A methionine on a helix sits at the centre of this binding site, flanked by charged side chains and a neighbouring strand. The target is a peptidase S24/S26A/S26B/S26C domain-containing protein from an Acidobacteriota bacterium, and the binder is an 81-residue minibinder. All structures and binding outcomes here are computed, not measured.

Target sequence: MTESIDATTMIIDLLGRGHAVRFRAAGDSMHPLVRDNDYLHVEPAAKLRIRRGDVVLTLAPRGLTAHRVMNWDDATLVTRGDNQRLHDTPVVRAHVLGVVTHAERNGSRRRVRRATLTLALRRAYARACLLLGAITSCFFGF

Starting binder: MFKVAIAAYESPDDEDGKKFYDIEEYEISSVKEYIKAVKEFVKERPYLDDDSEVVVLFNGKLIETTKKGLEEEVKKLEKEQ

Predicted structure:
């Protein structure tokens, strides 16, 4: 039986040939900046210098992953989803396919590169909103 | 049930000059559904012209063609249906 092949193979091929791509994202690991069904704009890794705070597209055992670079050394990157608490298993640099530059929703583009400071502020805000919501619900009955 | 990916190289007439492949994925179970997916892909991209570069991933094969070539393939398949 012929194996089921999805857009992953096409994305890998086109990025490998030096072409930028736009495709639909799935999942919530980069919430709130990237949401399910947003479109990602990705530049080939060979064309950009990867820096802390960049969002990189990598080929992991479970498929393509677009997560933020937290740290790096000569051979690997440590990444994490913006909506996740734990770092990913380190990623081999050779498995980095591209850098996500923008997320697009309803035709509007949002920059996602090098948002480390902005991310910290957004996480603090999100936690405050959750805390305030819980307090309001508990205290006022709802 | 098979997945098909179709990508078209966007021609930047009045954008920032940035070109990229715009990729969509479809789940199909018949030639008729493949024809429909191609027509939908093209319909949603009125800025493509006959020589626009198109790549199709179908049944494990990457096929490079143009919008015109893809539409001619669809016409041939329609005659067989």
């Amino acid at each position: 039986m012929t194996e089921s092949i999805d857009a992953t193979t096409m994305i890998i091929d086109l990025l490998g040939r030096g072409h930028a791509v736009r495709f639909r994202a799935a999942g919530d690991s980069m919430h709130p900046l990237v949401r399910d069904n947003d479109y990602l704009h990705v530049e080939p890794a060979a064309k950009l210098r990867i820096r802390r705070g960049d969002v990189v597209l990598t080929l992991a055992p479970r498929g393509l992953t677009a997560h933020r670079v937290m740290n790096w050394d000569d051979a690997t990157l440590v990444t994490r989803g913006d909506n996740q608490r734990l770092h990913d298993t380190p990623v081999v640099r050779a498995h980095v396919l591209g850098v996500v530059t923008h997320a697009e929703r309803n035709g509007s583009r949002r920059r996602v590169r090098r948002a480390t400071l902005t991310l910290a502020l957004r996480r603090a805000y999100a936690r405050a909103c959750l805390l305030l919501g819980a307090i309001t619900s508990c205290f006022f009955g709802f | 049930m098979f997945k098909v990916a179709i990508a078209a190289y966007e021609s930047p007439d009045d954008e920032d000059g940035k070109k990229f492949y715009d990729i969509e994925e479809y789940e199909i179970s018949s030639v008729k559904e493949y024809i429909k997916a191609v027509k939908e892909f093209v319909k949603e991209r009125p800025y493509l012209d006959d020589d626009s570069e198109v790549v199709v991933l179908f049944n494990g094969k990457l096929i490079e063609t143009t919008k015109k070539g893809l539409e001619e393939e669809v016409k041939k398949l329609e005659k067989e249906q």

At the outset, the binder's strand 2 pairs with the target's backbone at A20 and R22, while side chains from all four binder strands surround target M10. Each round makes replacements in the current lead, initially the starting binder.

## Round 1

Problem: With Y to F at position 21 and N to Q at position 59, is predicted binding worse than the starting binder's?

Solution: No, it is better, and both replacements are kept. On strand 2, either ring rests against target L14 and H19, with the backbone pairing intact. Loop position 59 makes no lasting contact before or after. The contacts leave the gain unexplained.

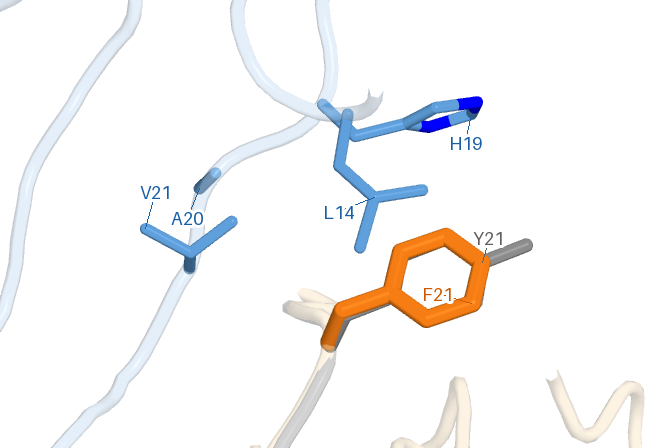
Y to F at position 21 beside target L14 and H19, with the old side chain gray, the new one orange and target residues blue. These views use one predicted model apiece and draw its polar contacts as dashes; only those that persist from model to model count as bonds in the text.

## Round 2

Problem: Do F to I at position 21 and E to M at position 24 enhance predicted binding?

Solution: No, they reduce it, and the lead stands. Binder I21 keeps the ring's partners. Further along strand 2, methionine still touches target Y39 but gives up glutamate's hydrogen bond to it and salt bridge to target R24, a plausible cost.

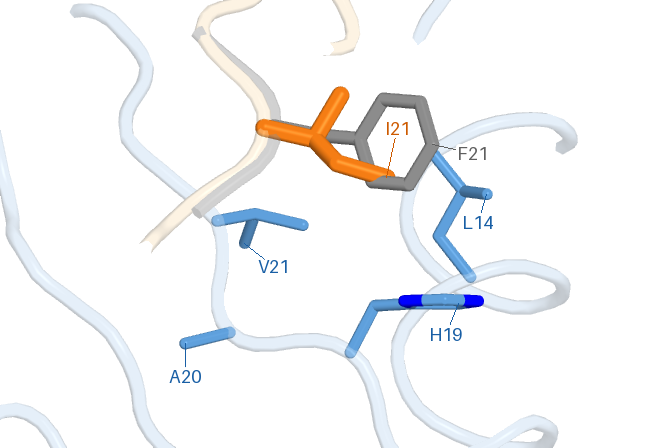
F to I at position 21, near target L14 and H19.

## Round 3

Problem: How does a variant with F to W at position 20 and L to S at position 57 stack up against the current lead?

Solution: It is predicted to be ahead and becomes the lead. On strand 2, tryptophan covers target A20, V21, R22 and H41, as phenylalanine does. On strand 3, serine trades leucine's contact with target M10 for hydrogen bonds to the side chain and backbone of target D6. The binder's backbone at 58 and 59 also bonds to that aspartate. A small hydroxyl group may let the chain gather around it, though neither replacement is tested alone.

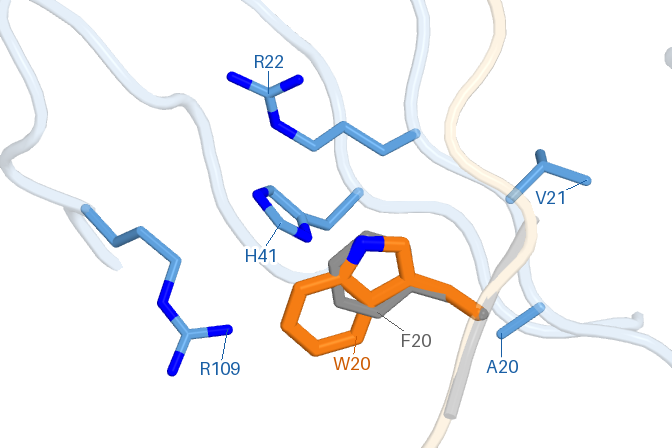
F to W at position 20, near target A20, V21, R22 and H41.

## Round 4

Problem: With Q to D at position 59 and E to I at position 64, does the binder become less sticky?

Solution: Yes, far less in the prediction, so both are dropped. Position 59 loses its backbone hydrogen bond to target D6, perhaps because the two aspartates repel. On strand 4, isoleucine only grazes target R17, where glutamate forms a salt bridge.

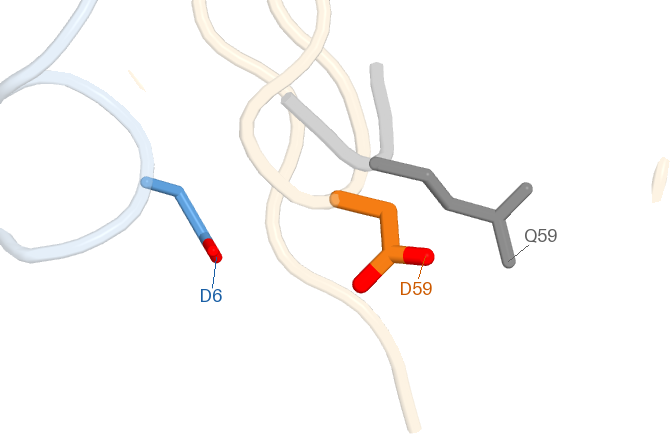
Q to D at position 59, near target D6.

## Round 5

Problem: Would W to F at position 20 and S to H at position 57 hurt the binder's grip?

Solution: Yes, they are expected to weaken it, and neither is kept. Position 20 retains its partners. Histidine reaches target I5, T9 and M10 and still bonds to the backbone of target D6, but the bonds from binder 58 to 60 to that residue vanish. The ring may be too bulky for this arrangement.

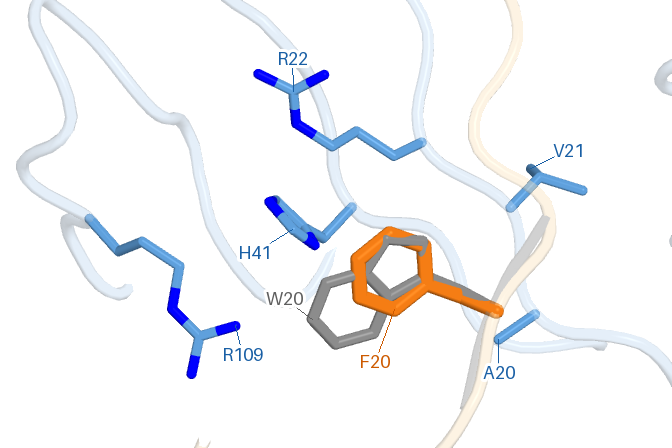
W to F at position 20, near target A20, V21, R22 and H41.

## Round 6

Problem: With W to S at position 20 and I to W at position 23, is binding worse than the lead's?

Solution: Yes, predicted binding is far worse, and the lead stays. No reliable bound structure emerges. In the lead, I23 on strand 2 fits against target M10 and V21. Tryptophan may crowd that space, while serine removes a broad aromatic surface at 20.

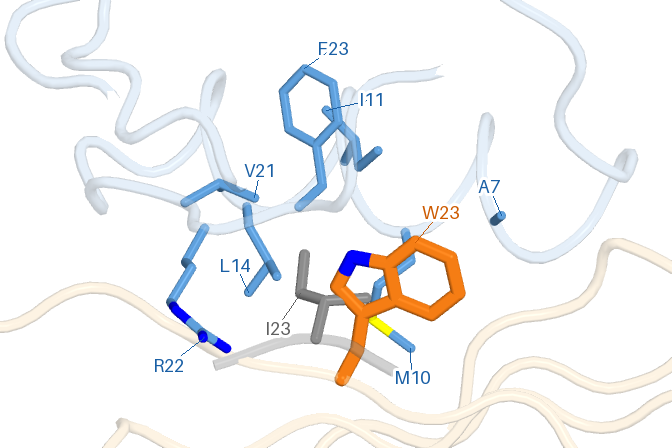
I to W at position 23, among target M10, I11, V21 and F23.

## Round 7

Problem: Do Y to M at position 9 and E to K at position 25 enhance binding?

Solution: No, the model has them reducing it, so both are discarded. Position 9, on strand 1, only brushes target H19 either way. On strand 2, lysine lies against target A7 and lacks glutamate's hydrogen bond to target S4. Binder F58 also loses its bond to target D6, and these polar losses may matter.

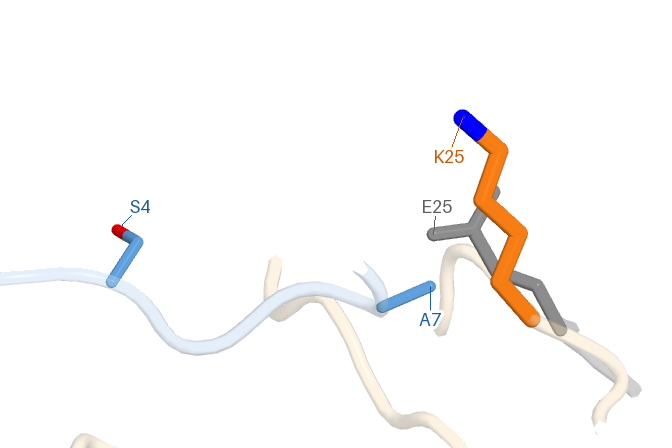
E to K at position 25, near target S4 and A7.

## Round 8

Problem: Where do A to D at position 5 and F to I at position 58 leave the binder against the lead?

Solution: Behind it in predicted binding, so neither is retained. On strand 1, aspartate gains a hydrogen bond to the backbone of target A7 but loses alanine's contact with target D6. Binder 58 and the S57 side chain-level link to that residue's acid group both let go, suggesting that a second acid is unwelcome nearby or that strand 3 is disturbed.

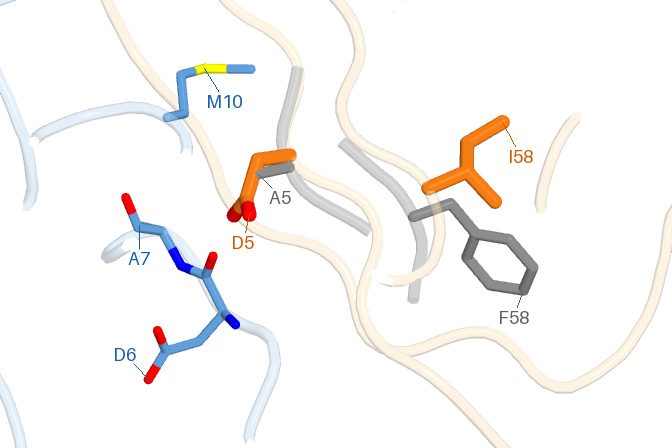
A to D at position 5 and F to I at position 58, near target D6, A7 and M10.

## Round 9

Problem: With F to D at position 21 and I to W at position 23, does the binder become less sticky?

Solution: Yes, it is predicted to be much less sticky, and the lead holds. Again the model cannot place the binder reliably. Aspartate would put a charge against hydrophobic target L14. Tryptophan at 23 is shared with round 6, which makes it a suspect without isolating it.

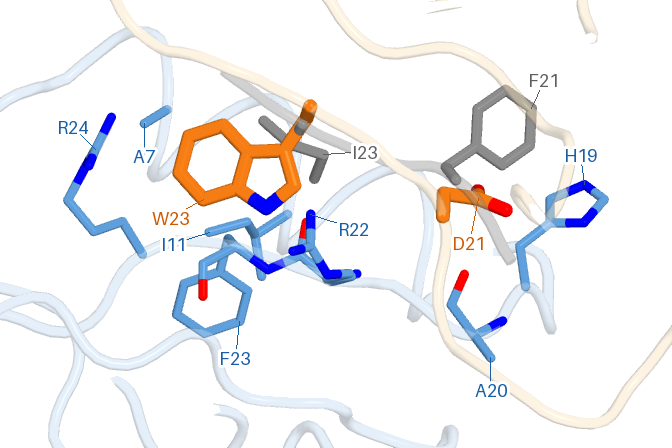
I to W at position 23 and F to D at position 21, laid onto the earlier design's pose near target I11, H19, A20 and R22.

## Round 10

Problem: Would A to G at position 7 and F to Y at position 21 hurt the binder's grip?

Solution: No, computed binding holds about steady, and the lead is unchanged. On strand 1, glycine gives up most of alanine's contact with target M10. Tyrosine keeps phenylalanine's partners, so either ring seems acceptable at 21.

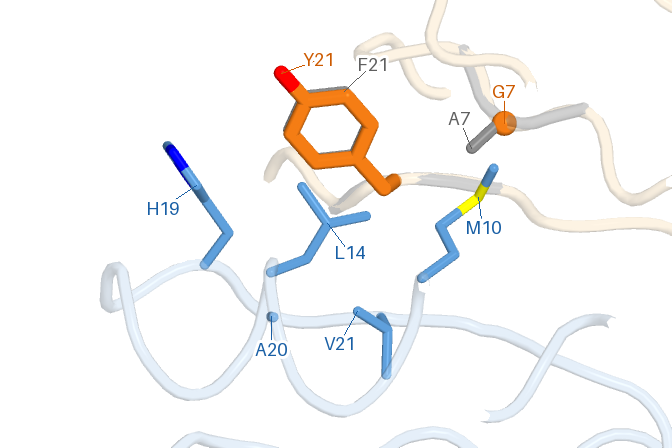
F to Y at position 21 and A to G at position 7, near target M10, L14 and H19.

## Round 11

Problem: With A to Y at position 7 and Q to M at position 59, is binding worse than the lead's?

Solution: Yes, far worse by prediction, and both are set aside. Tyrosine reaches past target M10 to L14, the binder shifts, and hydrogen bonds from binder 57 to 60 to target D6 are lost. The large ring may wedge the partners out of register, though M59 could contribute.

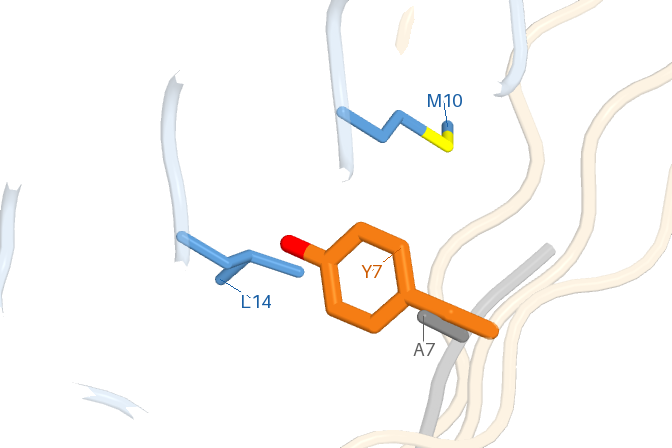
A to Y at position 7, near target M10 and L14.

## Round 12

Problem: Do K to P at position 19 and E to Y at position 64 enhance binding?

Solution: Yes, they enhance predicted binding, and both are carried forward. Loop position 19 hardly meets target A20 either way. Glutamate at 64 pairs with target R17 but sits near the like charge of target D13. Uncharged tyrosine hydrogen-bonds to both and lies against target L14 and R17, probably a better match for this mixed patch.

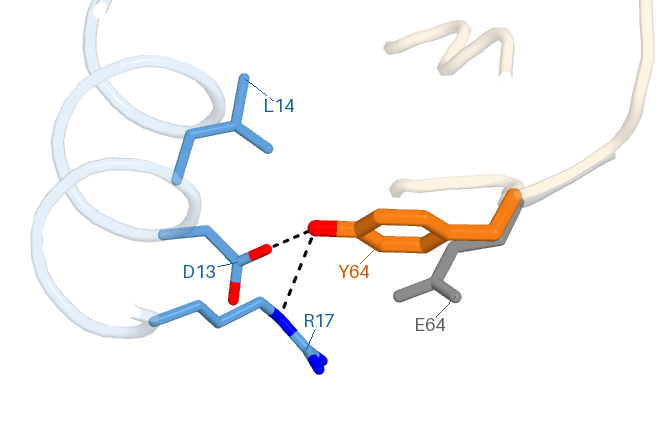
E to Y at position 64, near target D13, L14 and R17.

## Round 13

Problem: How does a variant with A to G at position 7 and V to A at position 55 compare with the lead?

Solution: It is predicted to be roughly level and does not displace it. Glycine again draws back from target M10, while alanine on strand 3 still touches it, as valine does. Smaller side chains appear tolerated at both places.

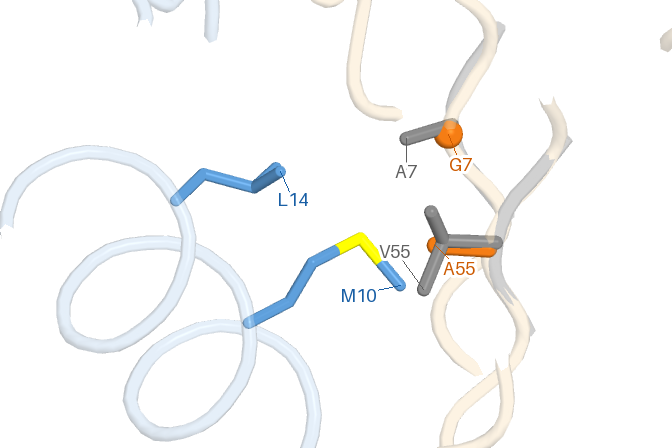
V to A at position 55 and A to G at position 7, near target M10 and L14.

## Round 14

Problem: With A to Y at position 5 and F to T at position 58, does the binder become less sticky?

Solution: Yes, less sticky in the model, so neither is adopted. Tyrosine adds contact with target A7, but binder 57 and 58 each lose a hydrogen bond to target D6. As in round 8, changing 5 and 58 together seems to unsettle that cluster.

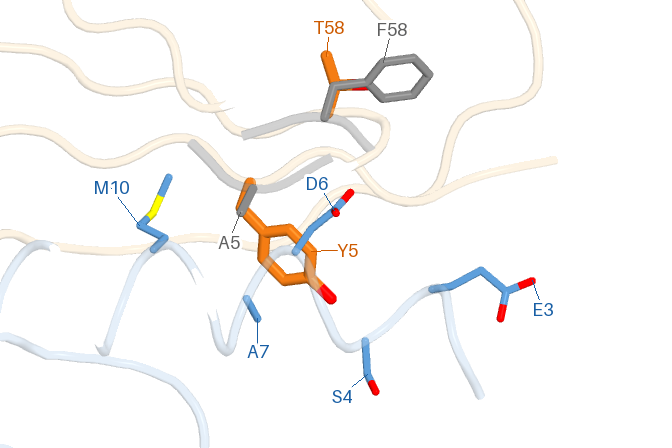
A to Y at position 5 and F to T at position 58, near target D6, A7 and M10.

## Round 15

Problem: Would I to F at position 6 and K to E at position 61 hurt the binder's grip?

Solution: Yes, a weaker grip is predicted, and the lead remains. Before and after, position 6 on strand 1 only skims target M10, and position 61 on strand 4 only skims target D6. These contacts explain little, although a new acid near that aspartate could be unfavorable.

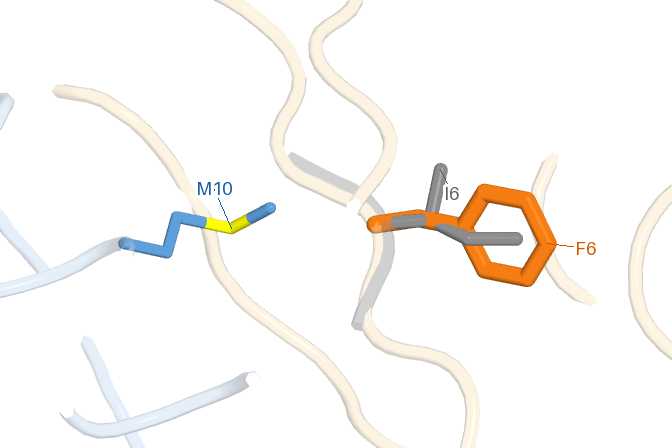
I to F at position 6, near target M10.

## Round 16

Problem: With F to Y at position 21 and V to N at position 56, is binding worse than the lead's?

Solution: No, the predictions are comparable, and the lead is retained. Tyrosine again preserves contact with target L14 and H19. Position 56, on strand 3, scarcely reaches target M10 with either side chain.

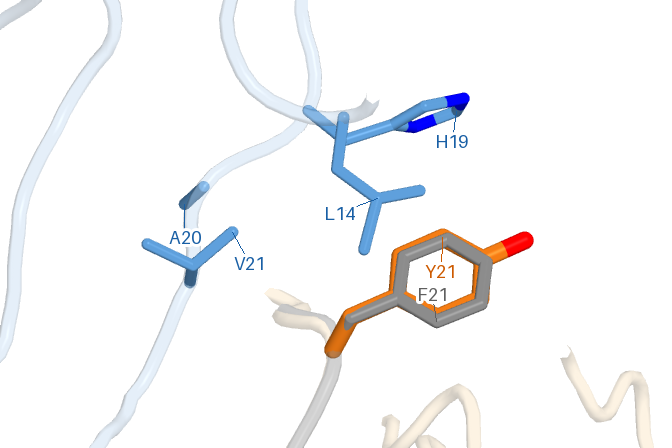
F to Y at position 21, near target L14 and H19.

## Round 17

Problem: Do E to I at position 24 and Y to E at position 64 enhance binding?

Solution: No, they lower predicted binding and are dropped. Isoleucine cannot make glutamate's polar bonds to target R24 and Y39. Glutamate at 64 regains the salt bridge to target R17, but gives up the ring's packing and faces target D13 again. Either could be costly.

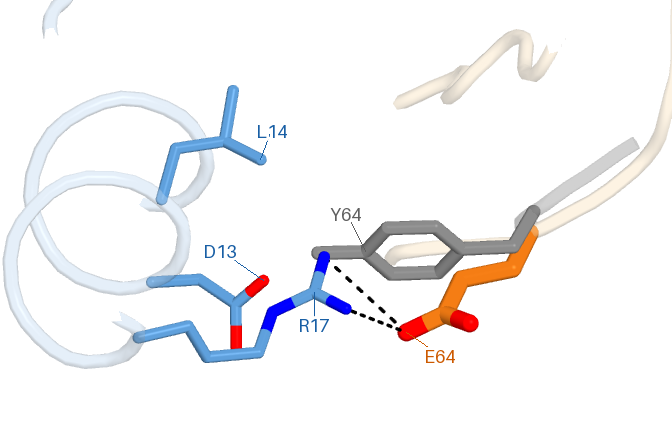
Y to E at position 64, near target D13, L14 and R17.

## Round 18

Problem: How does a variant with E to D at position 24 and L to D at position 62 stack up against the lead?

Solution: Far behind in predicted binding, so the lead stays. Binder D24 keeps the polar bonds to target R24 and Y39. On strand 4, D62 loses leucine's packing on target T9, M10 and D13 and puts a like charge beside that aspartate, the likelier cause. Bonds from binder 57 and 58 to target D6 also disappear.

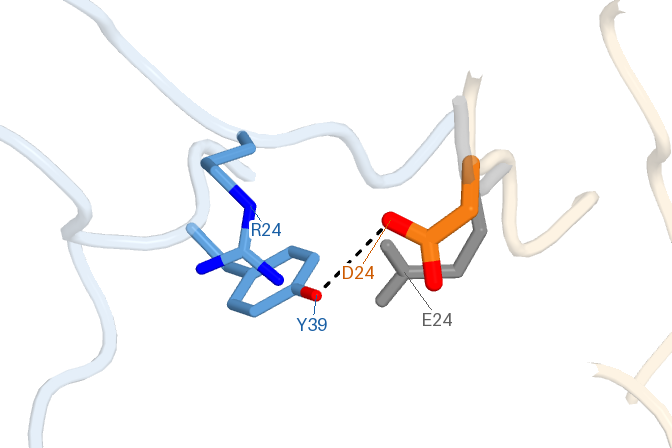
E to D at position 24, near target R24 and Y39.

## What the target wants

The best design is the lead from round 12, which also carries the replacements from rounds 1 and 3. It has a confidently modelled interface and is predicted to bind far better than the starting binder.

Final binder: MFKVAIAAYESPDDEDGKPWFDIEEYEISSVKEYIKAVKEFVKERPYLDDDSEVVVSFQGKLIYTTKKGLEEEVKKLEKEQ

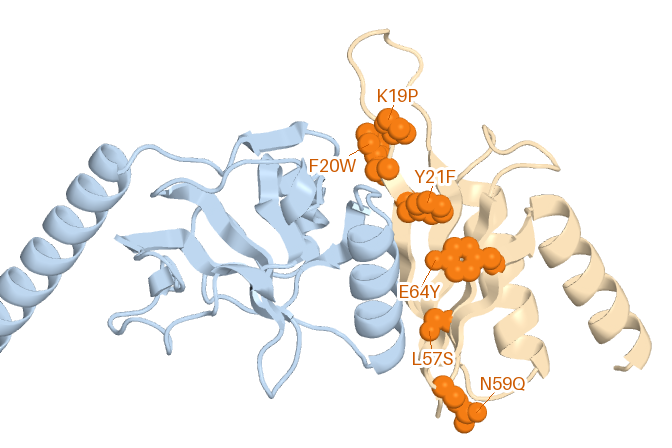
The final complex, with the target pale blue, the binder pale orange and side chains that differ from the start as orange spheres.

The predictions favor a binder strand paired with target A20 and R22, carrying tryptophan at 20, phenylalanine or tyrosine at 21, and acids at 22 and 24 for target R22 and R24. Around target M10, they favor small side chains at binder 5, 7 and 55, with aliphatic I23 and L62. Target D6 seems best held by binder S57 and the backbone of 58 to 60, and the target's D13, L14 and R17 patch by binder Y64.

Because replacements come in pairs, individual effects remain inferences. The predictions argue against large rings at binder 5, 7, 23 or 57, new acids near target D6 or D13, and hydrophobic side chains in place of binder E24.